User: How does a binder get a grip on a surface where greasy side chains lie right beside charged ones? The target is an exosome protein from Candidatus Methanosuratincola, and the site mixes hydrophobic strand residues with arginines, lysine and aspartates, which are costly to bury without a partner.

The target sequence is: MISKVSMSLICHATEDPRKVEQALLNLLPEGMRGSAQIKYTIARGHHGNEIRVASLEEEGTRAKDAVDYMTKLLPPGDLLRLRDEIDRFFDSRSALFIRFEKQKAYAGSLRLSESDDIIRVKISLQLRKGEDTKSRLLEILSLA

The starting nanobody is: EVQLVESGGGLVQAGGSLRLSCVASGITFRLDLLAWYRQPPGNERDWVATIVSDERYYADSVKGRFTVSRDNAKNTLYLQMNSLEPEDTATYYCWDFDRDIWGQGTLVTVSS

Co-folded model of the target and the binder:
Amino acid sequence: MISKVSMSLICHATEDPRKVEQALLNLLPEGMRGSAQIKYTIARGHHGNEIRVASLEEEGTRAKDAVDYMTKLLPPGDLLRLRDEIDRFFDSRSALFIRFEKQKAYAGSLRLSESDDIIRVKISLQLRKGEDTKSRLLEILSLA
Amino acid sequence: EVQLVESGGGLVQAGGSLRLSCVASGITFRLDLLAWYRQPPGNERDWVATIVSDERYYADSVKGRFTVSRDNAKNTLYLQMNSLEPEDTATYYCWDFDRDIWGQGTLVTVSS
Repeated sequence: MISKVSMSLICHATEDPRKVEQALLNLLPEGMRGSAQIKYTIARGHHGNEIRVASLEEEGTRAKDAVDYMTKLLPPGDLLRLRDEIDRFFDSRSALFIRFEKQKAYAGSLRLSESDDIIRVKISLQLRKGEDTKSRLLEILSLA
Repeated sequence: EVQLVESGGGLVQAGGSLRLSCVASGITFRLDLLAWYRQPPGNERDWVATIVSDERYYADSVKGRFTVSRDNAKNTLYLQMNSLEPEDTATYYCWDFDRDIWGQGTLVTVSS
């Protein structure tokens, strides 16, 4: 089951923070955007150059709804790649790590990323022991 | 299981160079936010460098001397250290922001 989804991206010093935030919000169903809470953190936490990470987390049913929305936004080719290569996105710590193009997300569309300027999405899962992991992951993400 | 393993440390004379490596296992190293930290003997862990996307960030004390880079095909993060000084003596660690995991560290000793 999906327990949590975390979405984050780097807010570069030259970027408009409102556009960065809109890129994150566009990954959520429209009805969930008003209650979403975007948090900024300093990636280094140390004196010197700052790296601001904008992030957004959803849990439970809202996490499920967010993931379902993202899979609806993905074009067929990206869905096929995600399904066929799902093992490459899975962390042995029961999470999927998926990367989307930041500029496409700002523009209202969603693409799996092959570039460096990305939104990082972590999907936390509850998996049962002894199951075929690949098959179960596809079922949970509604990609079967 | 997910692990980060540093290597390339050793003893080097002041003015010398070393290249550190951090290899990720159990995951695909895919353009994540990655950093180098160092812990001088008897001191706290200090930030050294971060690579995210195509951008590289450095602590003032290492600017112009250290270069962080990565090779995604090899799941490896690098730190090229030039013009080393005795003050660079420390255990160097790599860190992955998304997973909040650290490597075991590799010792660099710079002798006068």

Expert: In general, it has to cover the nonpolar parts while satisfying the polar ones. All structures and outcomes here are computed, and none is confirmed by experiment. The starting nanobody, our baseline, has no reliable predicted placement on the target. Residues are numbered sequentially along each chain, without an antibody numbering scheme.

User: Tag the binder's Asp54→Asn variant as better, worse or a tie.

Expert: Asp54, in CDR2, has no assignable contacts. The prediction is a tie, so the baseline stays. The placement remains uncertain with asparagine, and removing this negative charge shows no benefit.

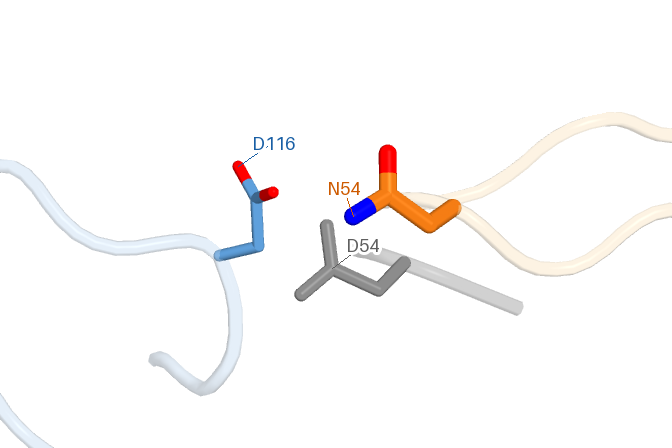
Binder Asp54→Asn is shown near target Asp116, with the old side chain gray, the new one orange and target residues blue. Each close-up shows one of several predicted models, with close polar atoms joined by dashes; the discussion ignores those that don't recur across predictions.

User: What consequence does Arg30→Gln/Tyr57→Leu have for binding?

Expert: Neither Arg30 in CDR1 nor Tyr57 in CDR2 has a known partner in the baseline. Predicted binding is unchanged. The variant gives up a charge and an aromatic ring without settling on the target, and the two effects cannot be separated.

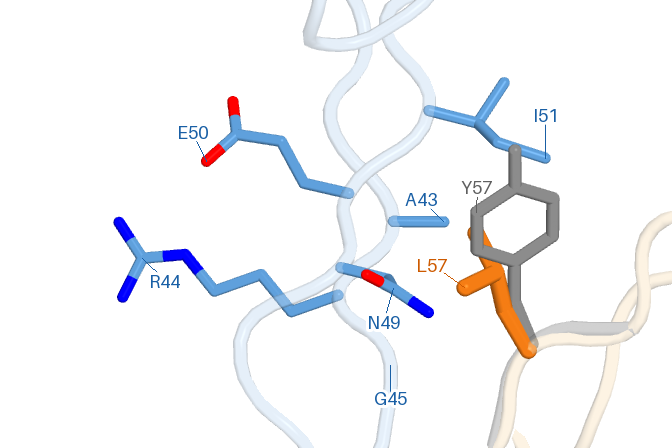
Binder Tyr57→Leu is shown near target Arg44, Asn49 and Ile51, with the old binder laid onto the new pose.

User: I'm worried Asp98→Ile might wreck binding. Should I be?

Expert: Asp98 sits in CDR3, its contacts unresolved. Yes, binding is predicted to worsen. Isoleucine replaces a carboxylate with a branched hydrocarbon, so a polar interaction may be lost, though there is no dependable structure to show it.

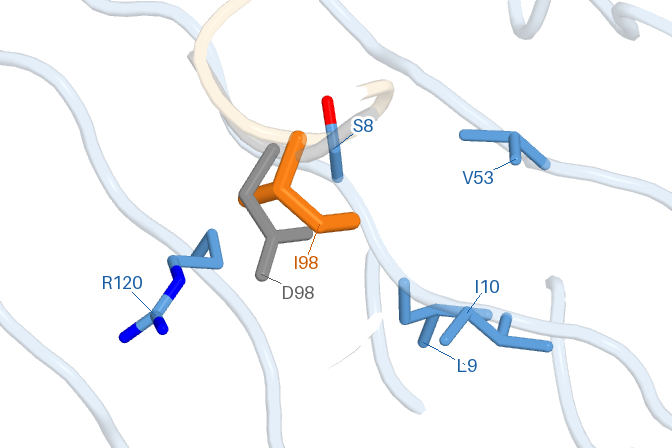
Binder Asp98→Ile is shown near target Ile10, Val53 and Arg120, with the old binder laid onto the new pose.

User: What does Ile27→Met do to binding?

Expert: Ile27 is in CDR1, with no established contact. Predicted binding holds steady. Methionine is more flexible but similarly nonpolar, and the binder's position stays unclear.

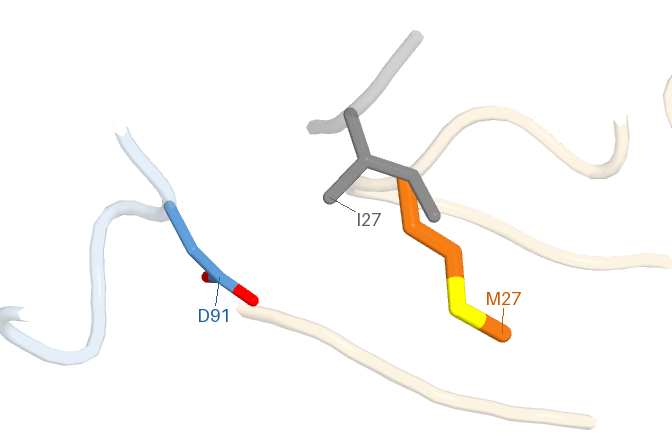
Binder Ile27→Met is shown near target Asp91.

User: Is Asp98→Tyr better, worse or a tie?

Expert: The CDR3 aspartate still has no defined partner. This is a predicted tie and is not kept. The tyrosine rests against target Arg120, which might make up for losing the carboxylate in a way isoleucine does not.

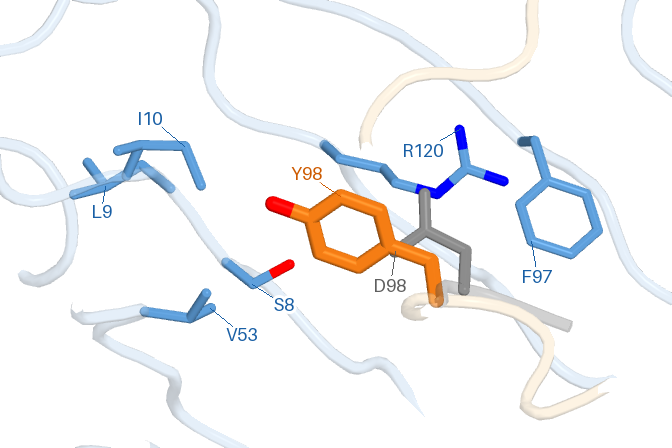
Binder Asp98→Tyr is shown near target Ile10, Val53, Phe97 and Arg120.

User: What follows for binding from Phe97→Lys in the binder?

Expert: What this CDR3 ring touches in the baseline is uncertain. Predicted binding becomes weaker. The lysine cannot be placed reliably either, but the loss would fit a position that needs nonpolar surface and tolerates charge poorly.

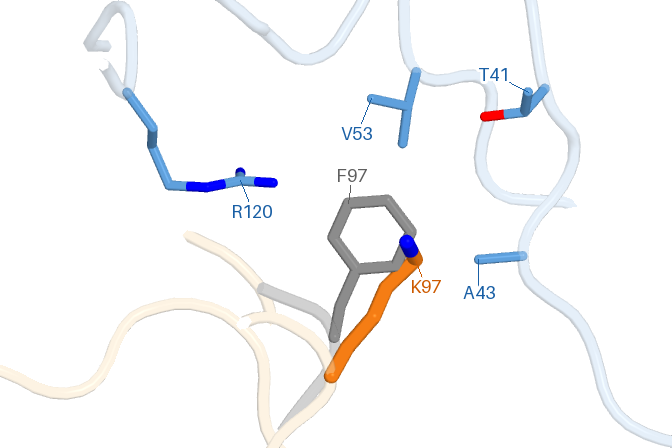
Binder Phe97→Lys is shown near target Thr41, Ala43, Val53 and Arg120.

User: Should I worry that Ser53→Tyr might spoil binding?

Expert: Ser53 is a small CDR2 residue with no clear contacts. No, predicted binding seems unaffected. The tyrosine lies against target Ile10, Asp116 and Asp117 and hydrogen-bonds to the backbone of target Ile118. Those contacts bring no net gain, so serine stays.

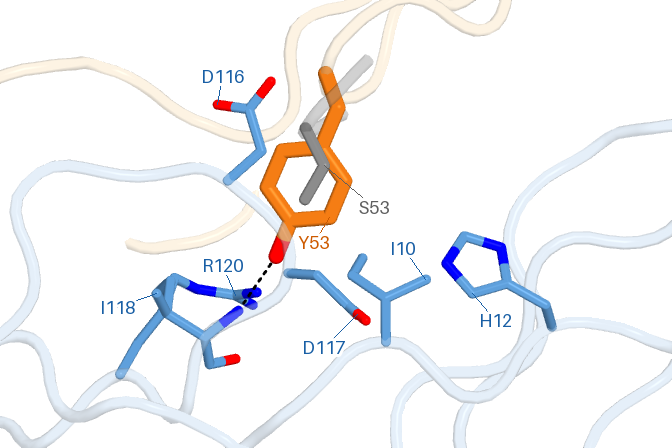
Binder Ser53→Tyr is shown near target Ile10, Asp116, Asp117 and Ile118.

User: What does Val52→Tyr do?

Expert: Val52, also in CDR2, has no resolved partner. The mutation weakens predicted binding. No trustworthy arrangement emerges, so it is only an inference that the ring is too bulky here.

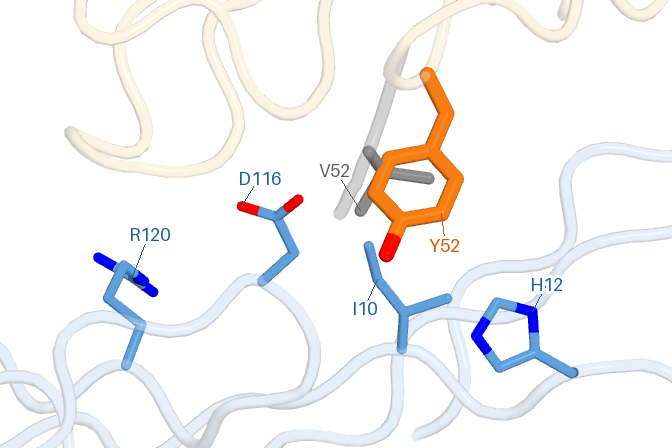
Binder Val52→Tyr is shown near target Ile10, His12, Asp116 and Arg120.

User: Which tag fits Asp98→Ser: better, worse or tie?

Expert: The aspartate's contacts in CDR3 remain undefined. The predicted tag is worse, and the variant has no settled placement. Since both small, polar serine and nonpolar isoleucine lose ground, the carboxylate itself may be useful.

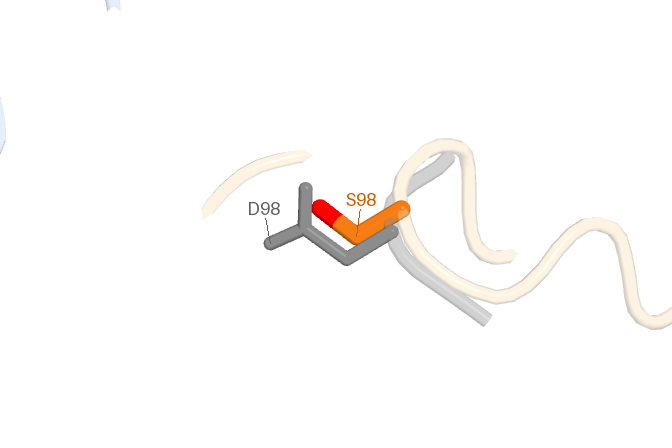
Binder Asp98→Ser is shown with the old binder laid onto the new pose and no target residue close enough to draw.

User: What consequence does Tyr57→Thr have?

Expert: This CDR2 tyrosine has no dependable contacts in the baseline. Binding is expected to become weaker. Threonine's contacts are unknown too, but leucine is tolerated here alongside Arg30→Gln, so threonine may offer too little hydrophobic surface.

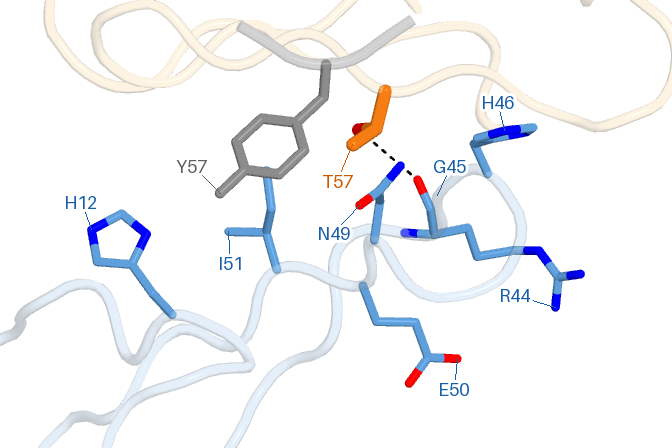
Binder Tyr57→Thr is shown near target His12, Asn49 and Ile51.

User: I'm concerned Thr28→Asn could damage binding. Should I be?

Expert: Thr28 is in CDR1, with no identifiable partner. No, it is predicted to enhance binding, and this variant becomes the baseline. Asn28 makes no consistent contact with the target, so its contacts do not explain the gain.

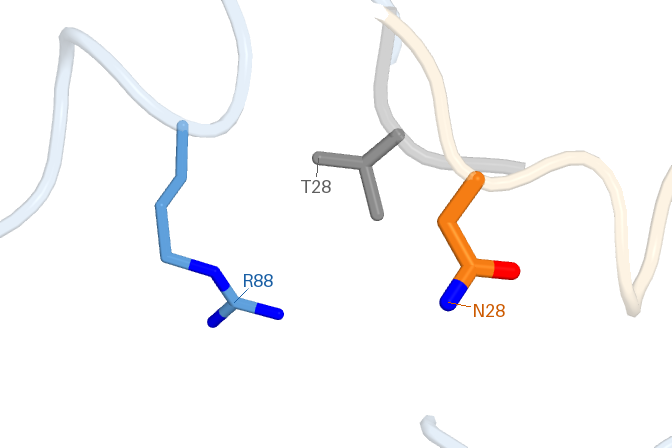
Binder Thr28→Asn is shown near target Arg88.

User: What does Ser53→Ala/Glu55→Arg do to that baseline?

Expert: In CDR2, Ser53 only grazes target Asp116, and Glu55 just brushes target His12. The pair weakens predicted binding and is dropped. The binder no longer has a reliable placement, and either the lost hydroxyl or the reversed charge could be responsible.

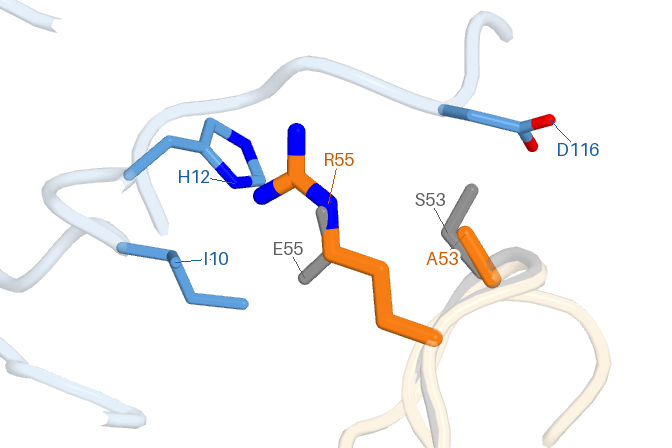
Binder Ser53→Ala/Glu55→Arg is shown near target Ile10, His12 and Asp116, with the variant laid onto the earlier design's pose.

User: Tag the binder's Phe29→Val/Arg99→Tyr variant: better, worse or tie?

Expert: Phe29 in CDR1 has no lasting target contact. Binder Arg99 in CDR3 leans on target Phe97 and lies close to the target's own Arg99, another positive charge. The prediction is far better, and both mutations join the baseline.

Val29 still makes no regular contact, while Tyr99 hydrogen-bonds to target Asp91 and sits against target Lys122. The whole binder shifts. Its framework Trp47 gains a backbone-to-backbone hydrogen bond with target Arg44 and contact with target Ile51. Binder Val52 moves from target Ile10 to Arg120, and binder Leu31 leaves target Arg99. Relief of charge repulsion is a plausible reason, but neither mutation is tested alone, so the credit belongs to the pair.

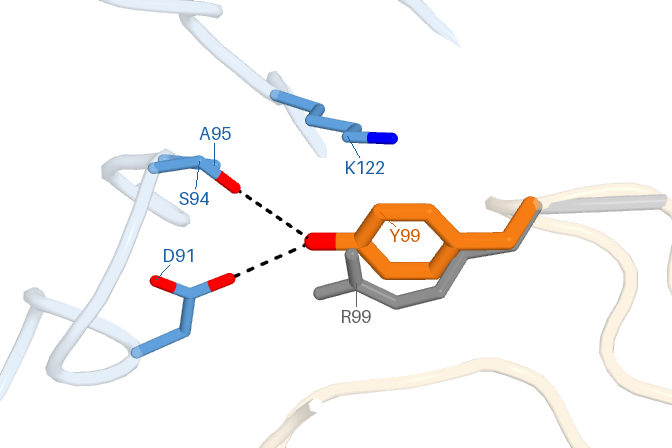
Binder Arg99→Tyr is shown near target Asp91, Ala95 and Lys122, with the old binder laid onto the new pose.

User: What consequence does Glu55→Arg have by itself?

Expert: Glu55 in CDR2 now touches target Asp116, despite their shared negative charge, and hydrogen-bonds to the backbone of target Asp117. Predicted binding becomes much weaker, so glutamate stays.

The arginine hydrogen-bonds to target His12 and contacts both it and Asp116. Elsewhere, binder Val52 regains target Ile10, but binder Trp47 loses its backbone bond to target Arg44, and binder Arg30 approaches the like-charged target Arg99. Glutamate's backbone bond may help align the binder, and arginine's side chain cannot act as the same kind of acceptor. Putting an opposite charge near an acidic loop is evidently not enough.

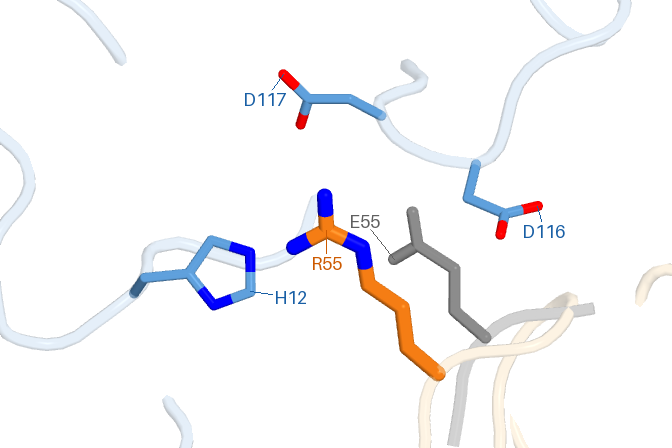
Binder Glu55→Arg is shown near target His12, Asp116 and Asp117.

User: Should I be worried about Asp32→His wrecking binding?

Expert: Asp32, in CDR1, makes only glancing contact with target Phe97 and Arg120. No, the mutation is expected to improve binding, and it is carried forward.

His32 hydrogen-bonds to target Asp91 and nestles against it and target Phe97. Target Asp91 also gains a hydrogen bond from the backbone of binder Asn28 and contact with binder Leu31. Replacing an acid with a ring that can donate a hydrogen bond probably lets CDR1 settle beside that aspartate, even though binder Arg30 comes close to the positive target Arg99.

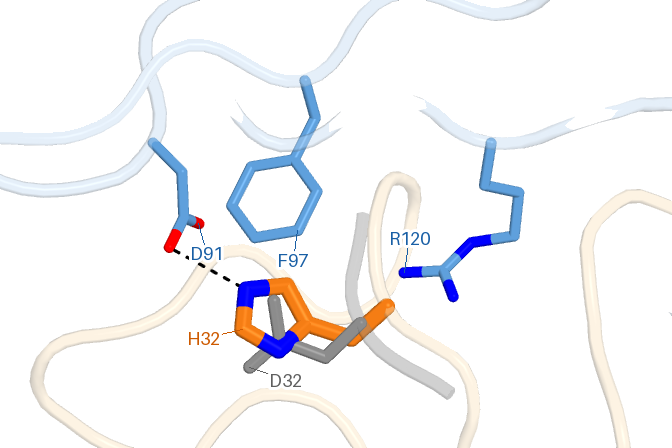
Binder Asp32→His is shown near target Asp91, Phe97 and Arg120.

User: What does Leu31→Ile/Tyr57→Trp do to binding?

Expert: Leu31 in CDR1 touches target Asp91 and Phe97, and its backbone hydrogen-bonds to target Arg120. Tyr57 in CDR2 covers target Ile10, His12 and Ile51. The pair greatly weakens predicted binding and is not kept.

Trp57 touches the same three residues, and Ile31 keeps its predecessor's contacts except target Asp91. That aspartate also loses its bond to binder Asn28 and its packing with binder His32, while binder Glu55 loses its bond to target Asp117. Isoleucine's branching near the backbone may distort CDR1, or the larger ring may displace the binder, but the paired change cannot tell these apart.

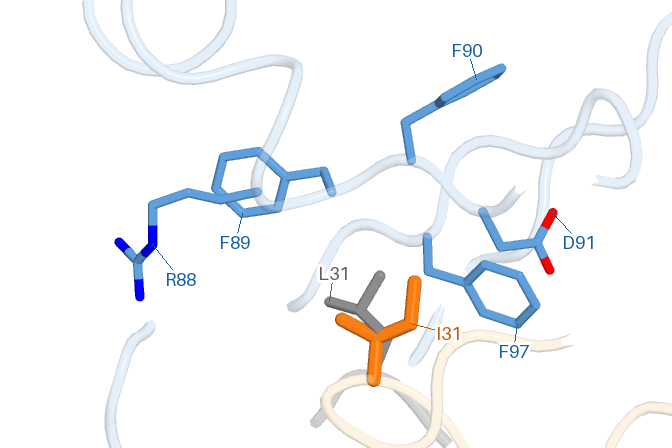
Binder Leu31→Ile is shown near target Arg88, Asp91 and Phe97.

User: Better, worse or tie for Tyr57→Phe?

Expert: The CDR2 tyrosine lies across target Ile10, His12 and Ile51. It is a computed tie, so tyrosine remains. Phenylalanine keeps all three contacts, and binder Asp60 gains a hydrogen bond to target Asn49. The ring seems to do the work, with little need for the hydroxyl.

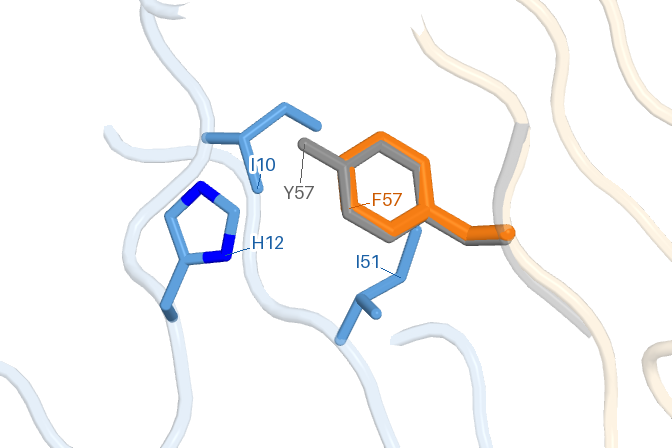
Binder Tyr57→Phe is shown near target Ile10, His12 and Ile51.

User: What consequence does Asp98→Tyr have on the present baseline?

Expert: Asp98 in CDR3 now forms a salt bridge with target Arg120, touches target Phe97 and hydrogen-bonds through its backbone to target Lys122. Predicted binding becomes far weaker, and the binder can no longer be placed with confidence. The same mutation ties in the starting design, probably because there is no well-formed interface to disrupt. Here it removes a charge pair and adds bulk to an established one.

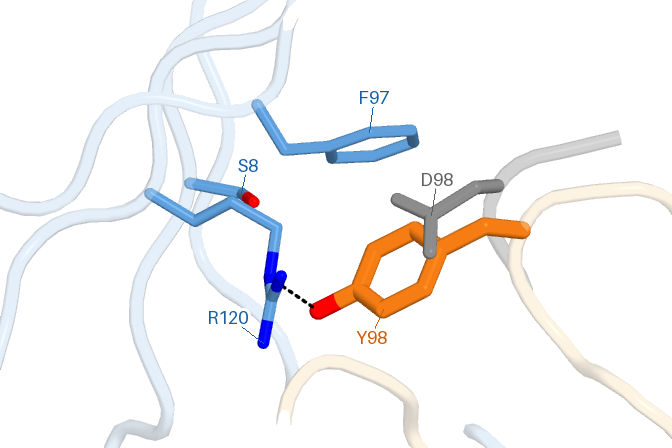
Binder Asp98→Tyr is shown near target Ser8, Phe97 and Arg120.

User: Which design comes out best overall?

Expert: The one carrying Thr28→Asn/Phe29→Val/Asp32→His/Arg99→Tyr. It is predicted to bind far better than the start, and its interface is modelled with confidence.

Its sequence is: EVQLVESGGGLVQAGGSLRLSCVASGINVRLHLLAWYRQPPGNERDWVATIVSDERYYADSVKGRFTVSRDNAKNTLYLQMNSLEPEDTATYYCWDFDYDIWGQGTLVTVSS

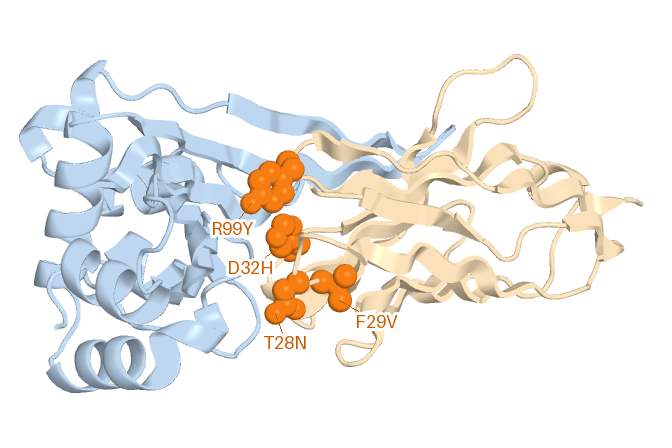
The whole final complex is shown with the target pale blue, the binder pale orange and the side chains that differ from the start as orange spheres.

User: What does this target want from a binder?

Expert: The predictions favor hydrophobic cover for its strands. Binder Phe97 lies on target Ser8, Thr41 and Val53, compact Val52 meets target Ile10 and Arg120, and tyrosine or phenylalanine at binder position 57 covers target Ile10, His12 and Ile51. Framework Trp47 adds packing and a backbone bond to target Arg44.

Around that patch, they favor well-placed polar partners: binder Asp98 for target Arg120, binder Glu55 for the backbone of target Asp117, and binder His32, supported by Leu31 and the backbone of Asn28, for target Asp91. Binder Tyr99, which rests on target Lys122, is favored together with Val29.

In the binder, they argue against replacing Asp98, reversing the charge at 55, or putting lysine at 97, tyrosine at 52 or threonine at 57, and against combining Ile31 with Trp57. Some like charges remain close in the best design, so specific hydrogen bonds and fit look like better guides than charge matching alone.